# Interface changes in a minibinder against an SLT domain-containing protein

The starting design was a helical minibinder of 63 residues that could not be placed reliably on its target, a transglycosylase SLT domain-containing protein from Acetobacteraceae.

Target sequence: MSVCTGLDISQLKHEIIAPTLQAIALDGPAAVNLVTGIALAESRAAYLRQFNGPALGLWQMEPATHDDCWTNFLNSTAQSVLRGRIEGLLSPEPRLTQLVSNLRYACAMARVRLFRAPAPLPSATDAVALSAYHKQFYNSVLGAANAGANRVLFQAAIDAS

Starting binder sequence: SDEEEDFKTNFERLIYWYNIFIEGGKKKKDKQIVIDFIKTLIKMFPKYKKDLKKFLKIVLAIN

All structures and outcomes were computed predictions, and real binding may differ. Each mutant was made from and compared with the template, the best design up to that point. Wherever a design lacked a reliable pose, its contacts could neither be assigned nor explain its outcome.

## Binder helices 1 and 2

N10→F + M44→Q put an aromatic ring in place of an amide on helix 1 and made a helix 2 position more polar. The mutant underperformed the starting design in silico, and its placement remained uncertain.

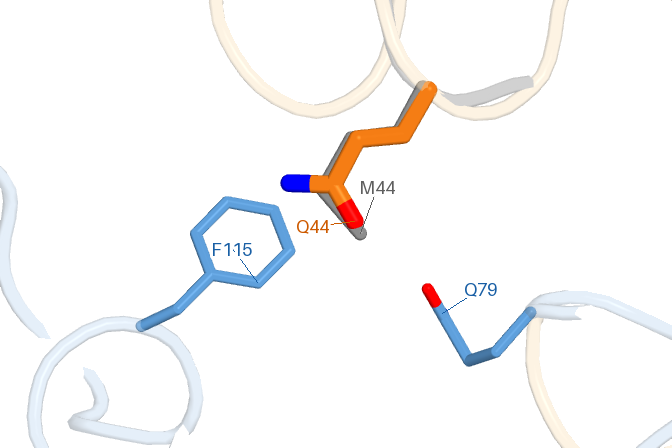
M44→Q with target Q79 and F115, the old binder overlaid on the new pose (old side chain gray, new orange, target residues blue). Throughout, dashed lines are the polar contacts of just the one model drawn; the discussion ignores those that don't recur across predictions.

W17→R exchanged a large aromatic side chain on helix 1 for a flexible, positively charged one. Predicted affinity decreased, again without a dependable pose.

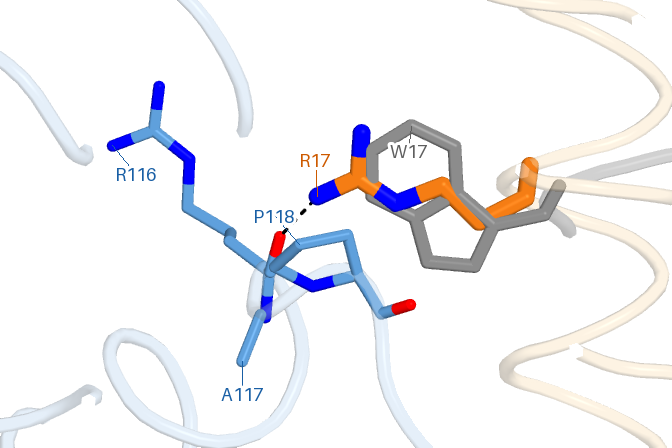
W17→R with target R116, A117 and P118.

D2→L + N10→I made two polar positions on helix 1 aliphatic. The pair was predicted to weaken binding, and the added hydrophobic surface did not settle the binder on a site.

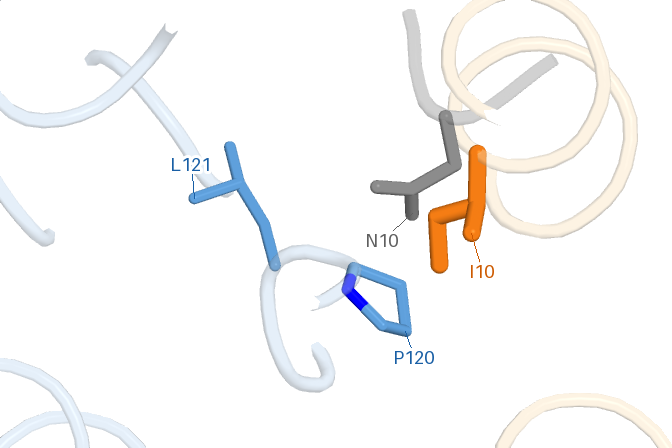
N10→I with target P120 and L121.

N10→W + I33→R added a bulky ring to helix 1 and a charge to helix 2. This combination was predicted to be damaging and left the pose unresolved.

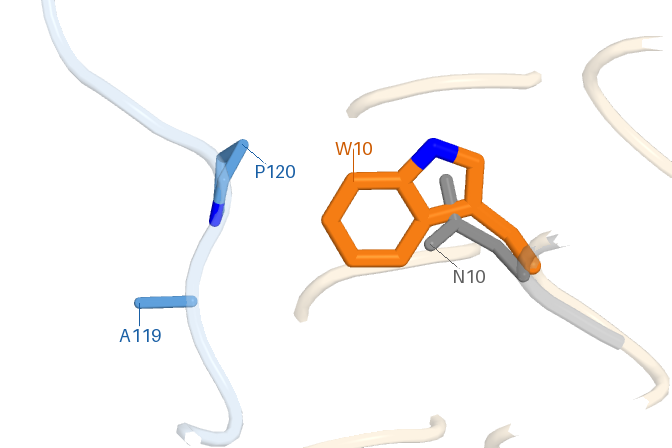
N10→W with target A119 and P120, the old binder overlaid on the new pose.

In W17→H + G24→K, both on helix 1, tryptophan gave way to a smaller, more polar ring and glycine to lysine. The mutant underperformed in silico, with no clear placement.

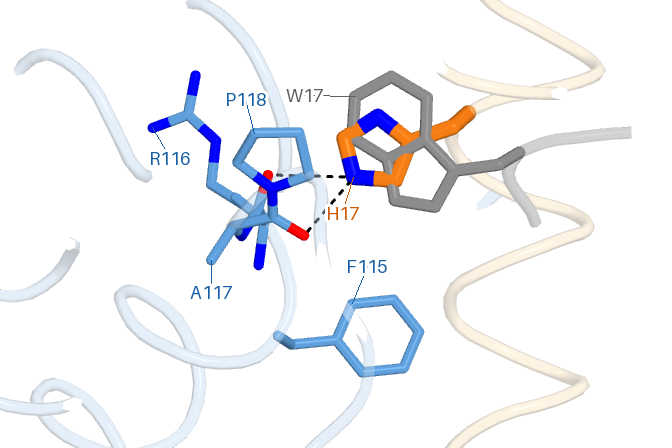
W17→H with target F115, R116, A117 and P118.

W17→I + F37→V replaced an aromatic residue on each helix with a smaller, branched one. Predicted affinity fell, and the binding site stayed undefined.

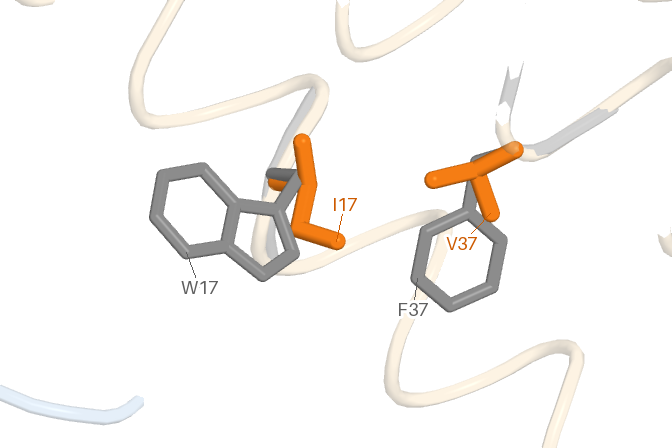
W17→I + F37→V, the old binder overlaid on the new pose.

N10→Y + Y16→A added a tyrosine at one point of helix 1 and removed one at another. Binding was predicted to weaken, and no credible pose emerged.

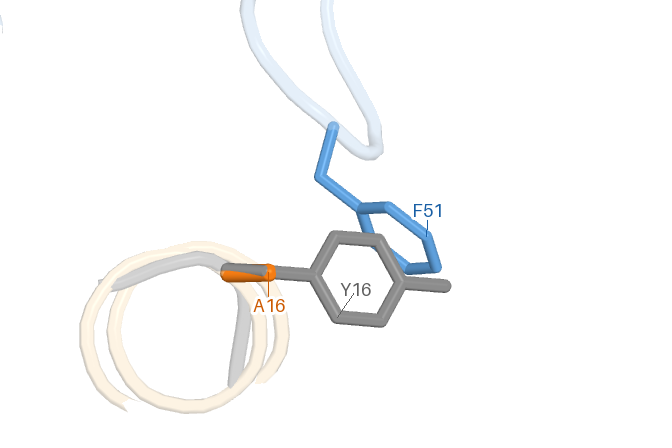
Y16→A with target F51, the old binder overlaid on the new pose.

## The binder's N-terminal turns and other helical positions

E5→D shortened an acidic side chain early in helix 1. The change was predicted to be damaging, and the pose remained doubtful. Aspartate's lower helix propensity may have contributed.

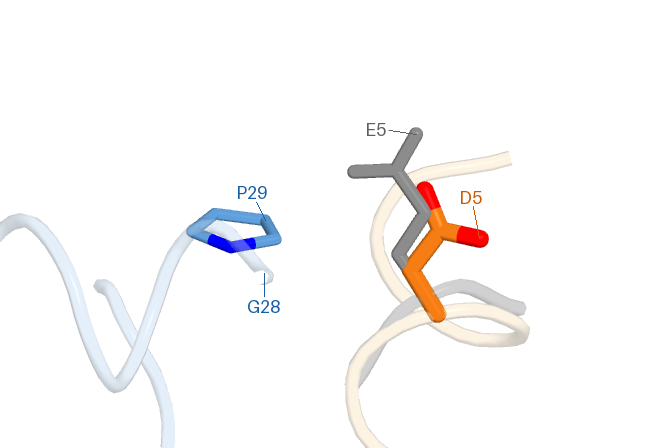
E5→D with target G28 and P29.

D6→Y + E12→R replaced two acids on helix 1 with an aromatic and a basic residue. In silico, the mutant underperformed and still could not be positioned reliably.

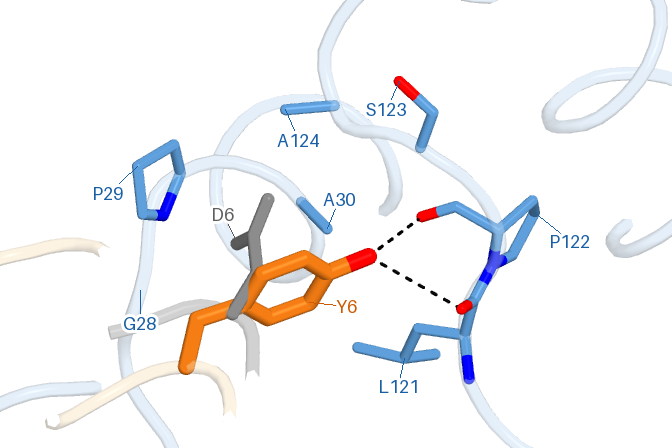
D6→Y with target G28–A30 and L121–A124.

W17→Y + T40→W reduced the ring size at position 17 and placed a large ring on helix 2. A decrease in predicted affinity followed, with the interface still undetermined.

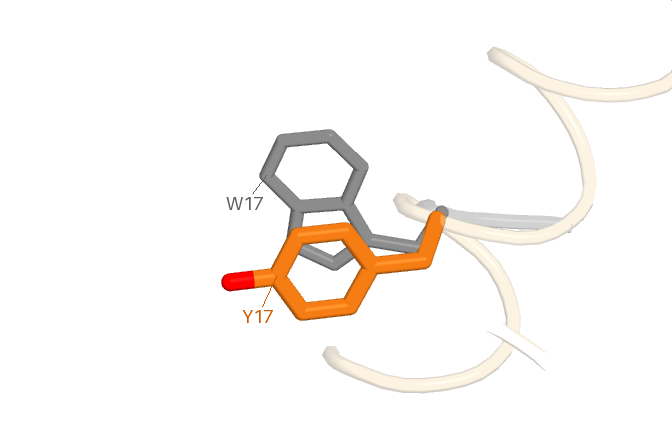
W17→Y, the old binder overlaid on the new pose.

D2→E lengthened an acid near the binder's N terminus. It was predicted to be tolerated but brought neither a gain nor a defined pose, so the starting design remained the template.

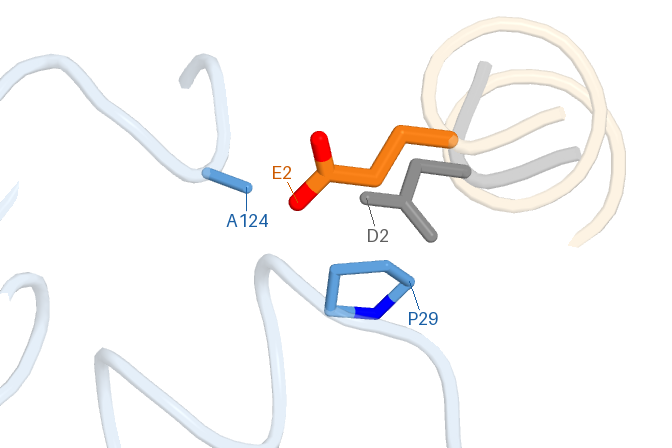
D2→E with target P29 and A124.

E5→T + M44→Q removed a charge from helix 1 and put an amide on helix 2, at positions without assignable contacts. The mutant outperformed the starting design in silico and became the template. It adopted a defined pose, in which binder T5 lay against target D27 and G28, and binder Q44 hydrogen-bonded to the backbone of target L121.

Threonine may have avoided repulsion from target D27, while glutamine offered a hydrogen-bond donor that methionine lacks. Neither change was tested alone. M44→Q had not sufficed alongside N10→F, so any benefit apparently depended on the accompanying change.

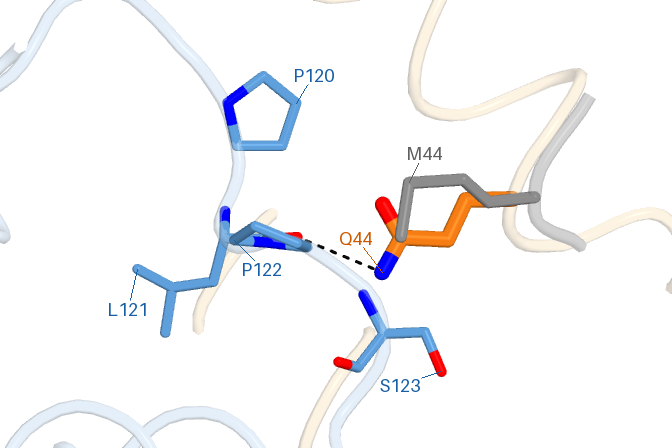
M44→Q with target P120, L121, P122 and S123.

K8→R + K28→E altered two binder lysines: K8 on helix 1 only grazed target A25, and K28 on helix 2 had no persistent target contact. Predicted affinity increased greatly, and both changes were carried forward. Binder R8 formed a salt bridge with target D27 and a hydrogen bond to the backbone of target A25, whereas binder E28 made no lasting contact. Arginine's guanidinium group can engage a carboxylate and a carbonyl together, which made R8 the likelier contributor, although its effect was not isolated.

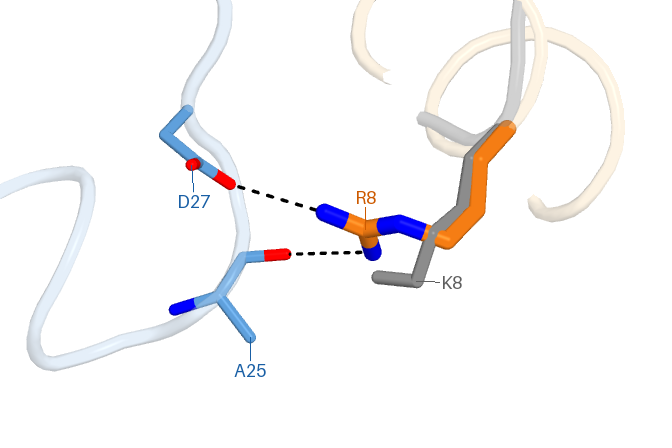
K8→R with target A25 and D27.

## The target surface around D27, F115 and P120

R8→L + Y16→L placed leucines at two helix 1 positions, where R8 had engaged target A25 and D27, and Y16 had rested against target F73. The pair was predicted to weaken binding severely and was discarded. Binder L16 still touched target F73, but L8 had no stable partner. A new hydrogen bond from binder T9 to the backbone of target D27 evidently did not compensate. Loss of the arginine's polar contacts was a plausible cause, though removal of the tyrosine ring may also have mattered.

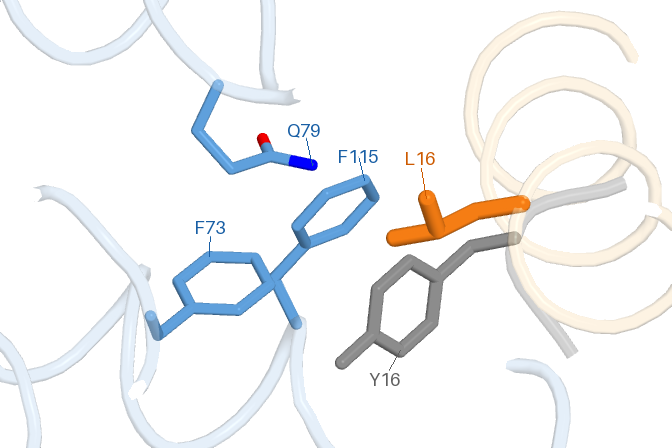
Y16→L with target F73, Q79 and F115.

D6→G + F37→L involved both helices. Binder D6 had lain along target G28, P29 and A30 and hydrogen-bonded to the A30 backbone, while binder F37 had covered target P118, A119 and P120. The mutant underperformed the template by a wide margin in silico and no longer had a reliable pose. Glycine lacks a side chain and tends to destabilize helices, and leucine lacks the flat aromatic face that suits proline rings. Either change, or both, could have been responsible.

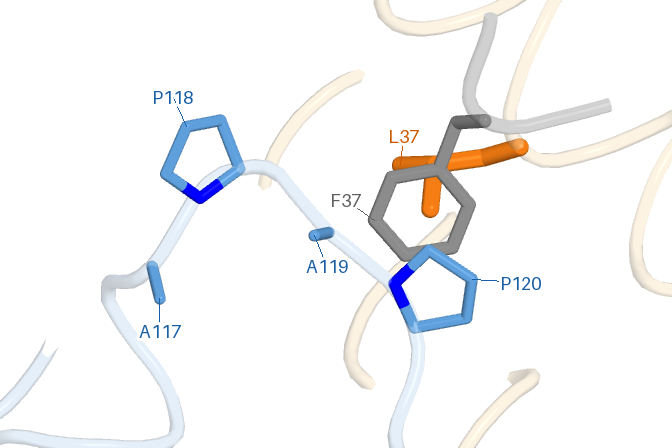
F37→L with target A117, P118, A119 and P120.

R13→Q neutralized a residue in the middle of helix 1. The arginine had leaned on target F115 and hydrogen-bonded to target Y133 and the backbone of F115, A117 and A119, with its charge near target R111. This single change was predicted to strengthen binding greatly, and the mutant became the template.

Binder Q13 kept those packing and hydrogen-bond partners and added a bond to the backbone of target L114. Binder W17 also gained a hydrogen bond to the backbone of target R116. The neutral amide probably relieved repulsion from target R111 and, as both donor and acceptor, suited the exposed backbone.

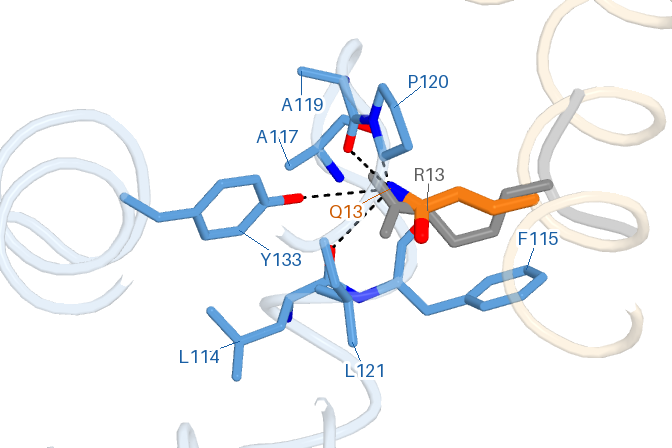
R13→Q with target L114, F115, A117, A119 and Y133.

N10→Q + E12→A lengthened an amide and trimmed an acid on helix 1. Binder N10 had touched target P120 and hydrogen-bonded to the L121 backbone, while binder E12 had contacted target F115. Predicted affinity was essentially unchanged, and the template was retained. Binder Q10 kept the hydrogen bond and packed against target L121, and binder A12 still reached target F115. Binder T9 gained packing and a backbone hydrogen bond at target D27, while Q13 lost its bond to target Y133, shifts that may have offset each other.

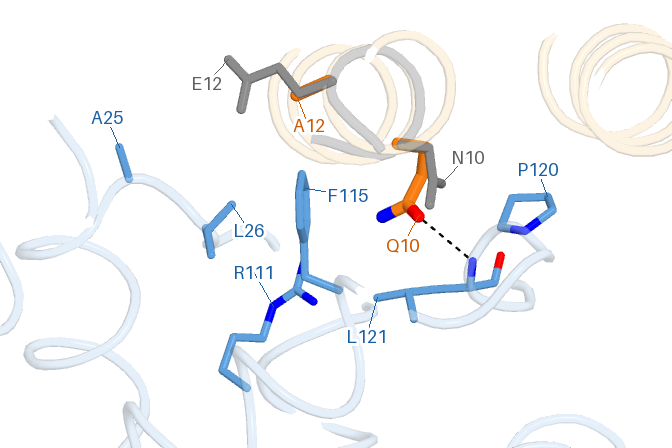
N10→Q + E12→A with target A25, L26, R111, F115, P120 and L121.

E12→Q removed the charge from the binder residue lying against target F115 while preserving its size. The change was predicted to be tolerated, without advantage, and was not adopted. Binder Q12 maintained the contact, suggesting that it needed no negative charge. Once more, binder T9 gained packing and a backbone hydrogen bond at target D27 as Q13 lost its bond to target Y133.

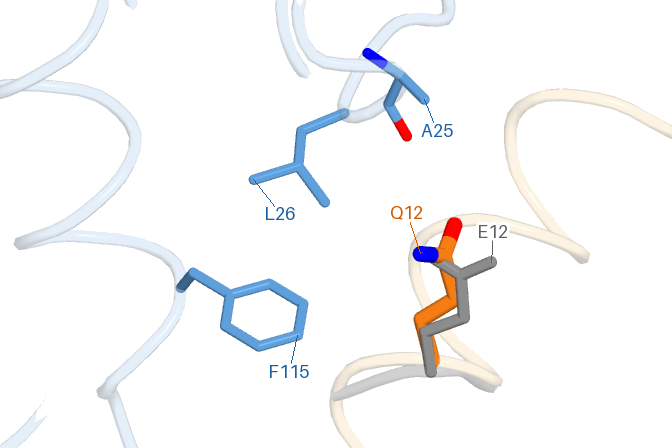
E12→Q with target A25, L26 and F115.

## The whole interface

The best design carried E5→T + K8→R + R13→Q + K28→E + M44→Q. It far outperformed the starting design in silico and had a confidently predicted interface.

Final binder sequence: SDEETDFRTNFEQLIYWYNIFIEGGKKEKDKQIVIDFIKTLIKQFPKYKKDLKKFLKIVLAIN

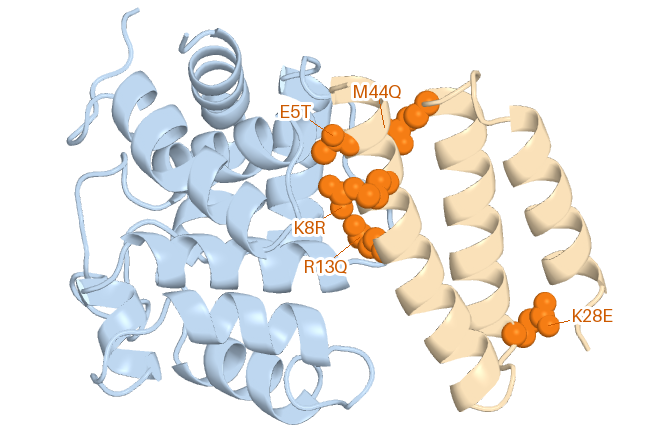
The final complex, with the target pale blue, the binder pale orange and side chains differing from the start as orange spheres.

The predictions favored a binder that hydrogen-bonded to exposed target backbone along A25–A30 and L114–L121. The clearest preference was for neutral glutamine over arginine at binder position 13, near target R111. Support for arginine at 8 opposite target D27, a small uncharged residue at 5 and an amide at 44 came only from paired changes. Binder D6 and N10 supplied further bonds to the target backbone.

Around these polar contacts, the favored design retained hydrophobic packing. Binder Y16 met target F73, F115 and R116, binder W17 lay along target R116–P118, and binder I33, F37, T40 and L41 together covered target P118–P120. Position 12 appeared permissive, accepting glutamine or, in a paired change, alanine.

The predictions argued against placing like charges near target R111 and possibly D27, and against the paired losses of binder R8 and Y16 or of D6 and F37. Every replacement of W17 and every large hydrophobic residue at position 10 was also disfavored, although that evidence came from uncertain poses and mostly from double mutants.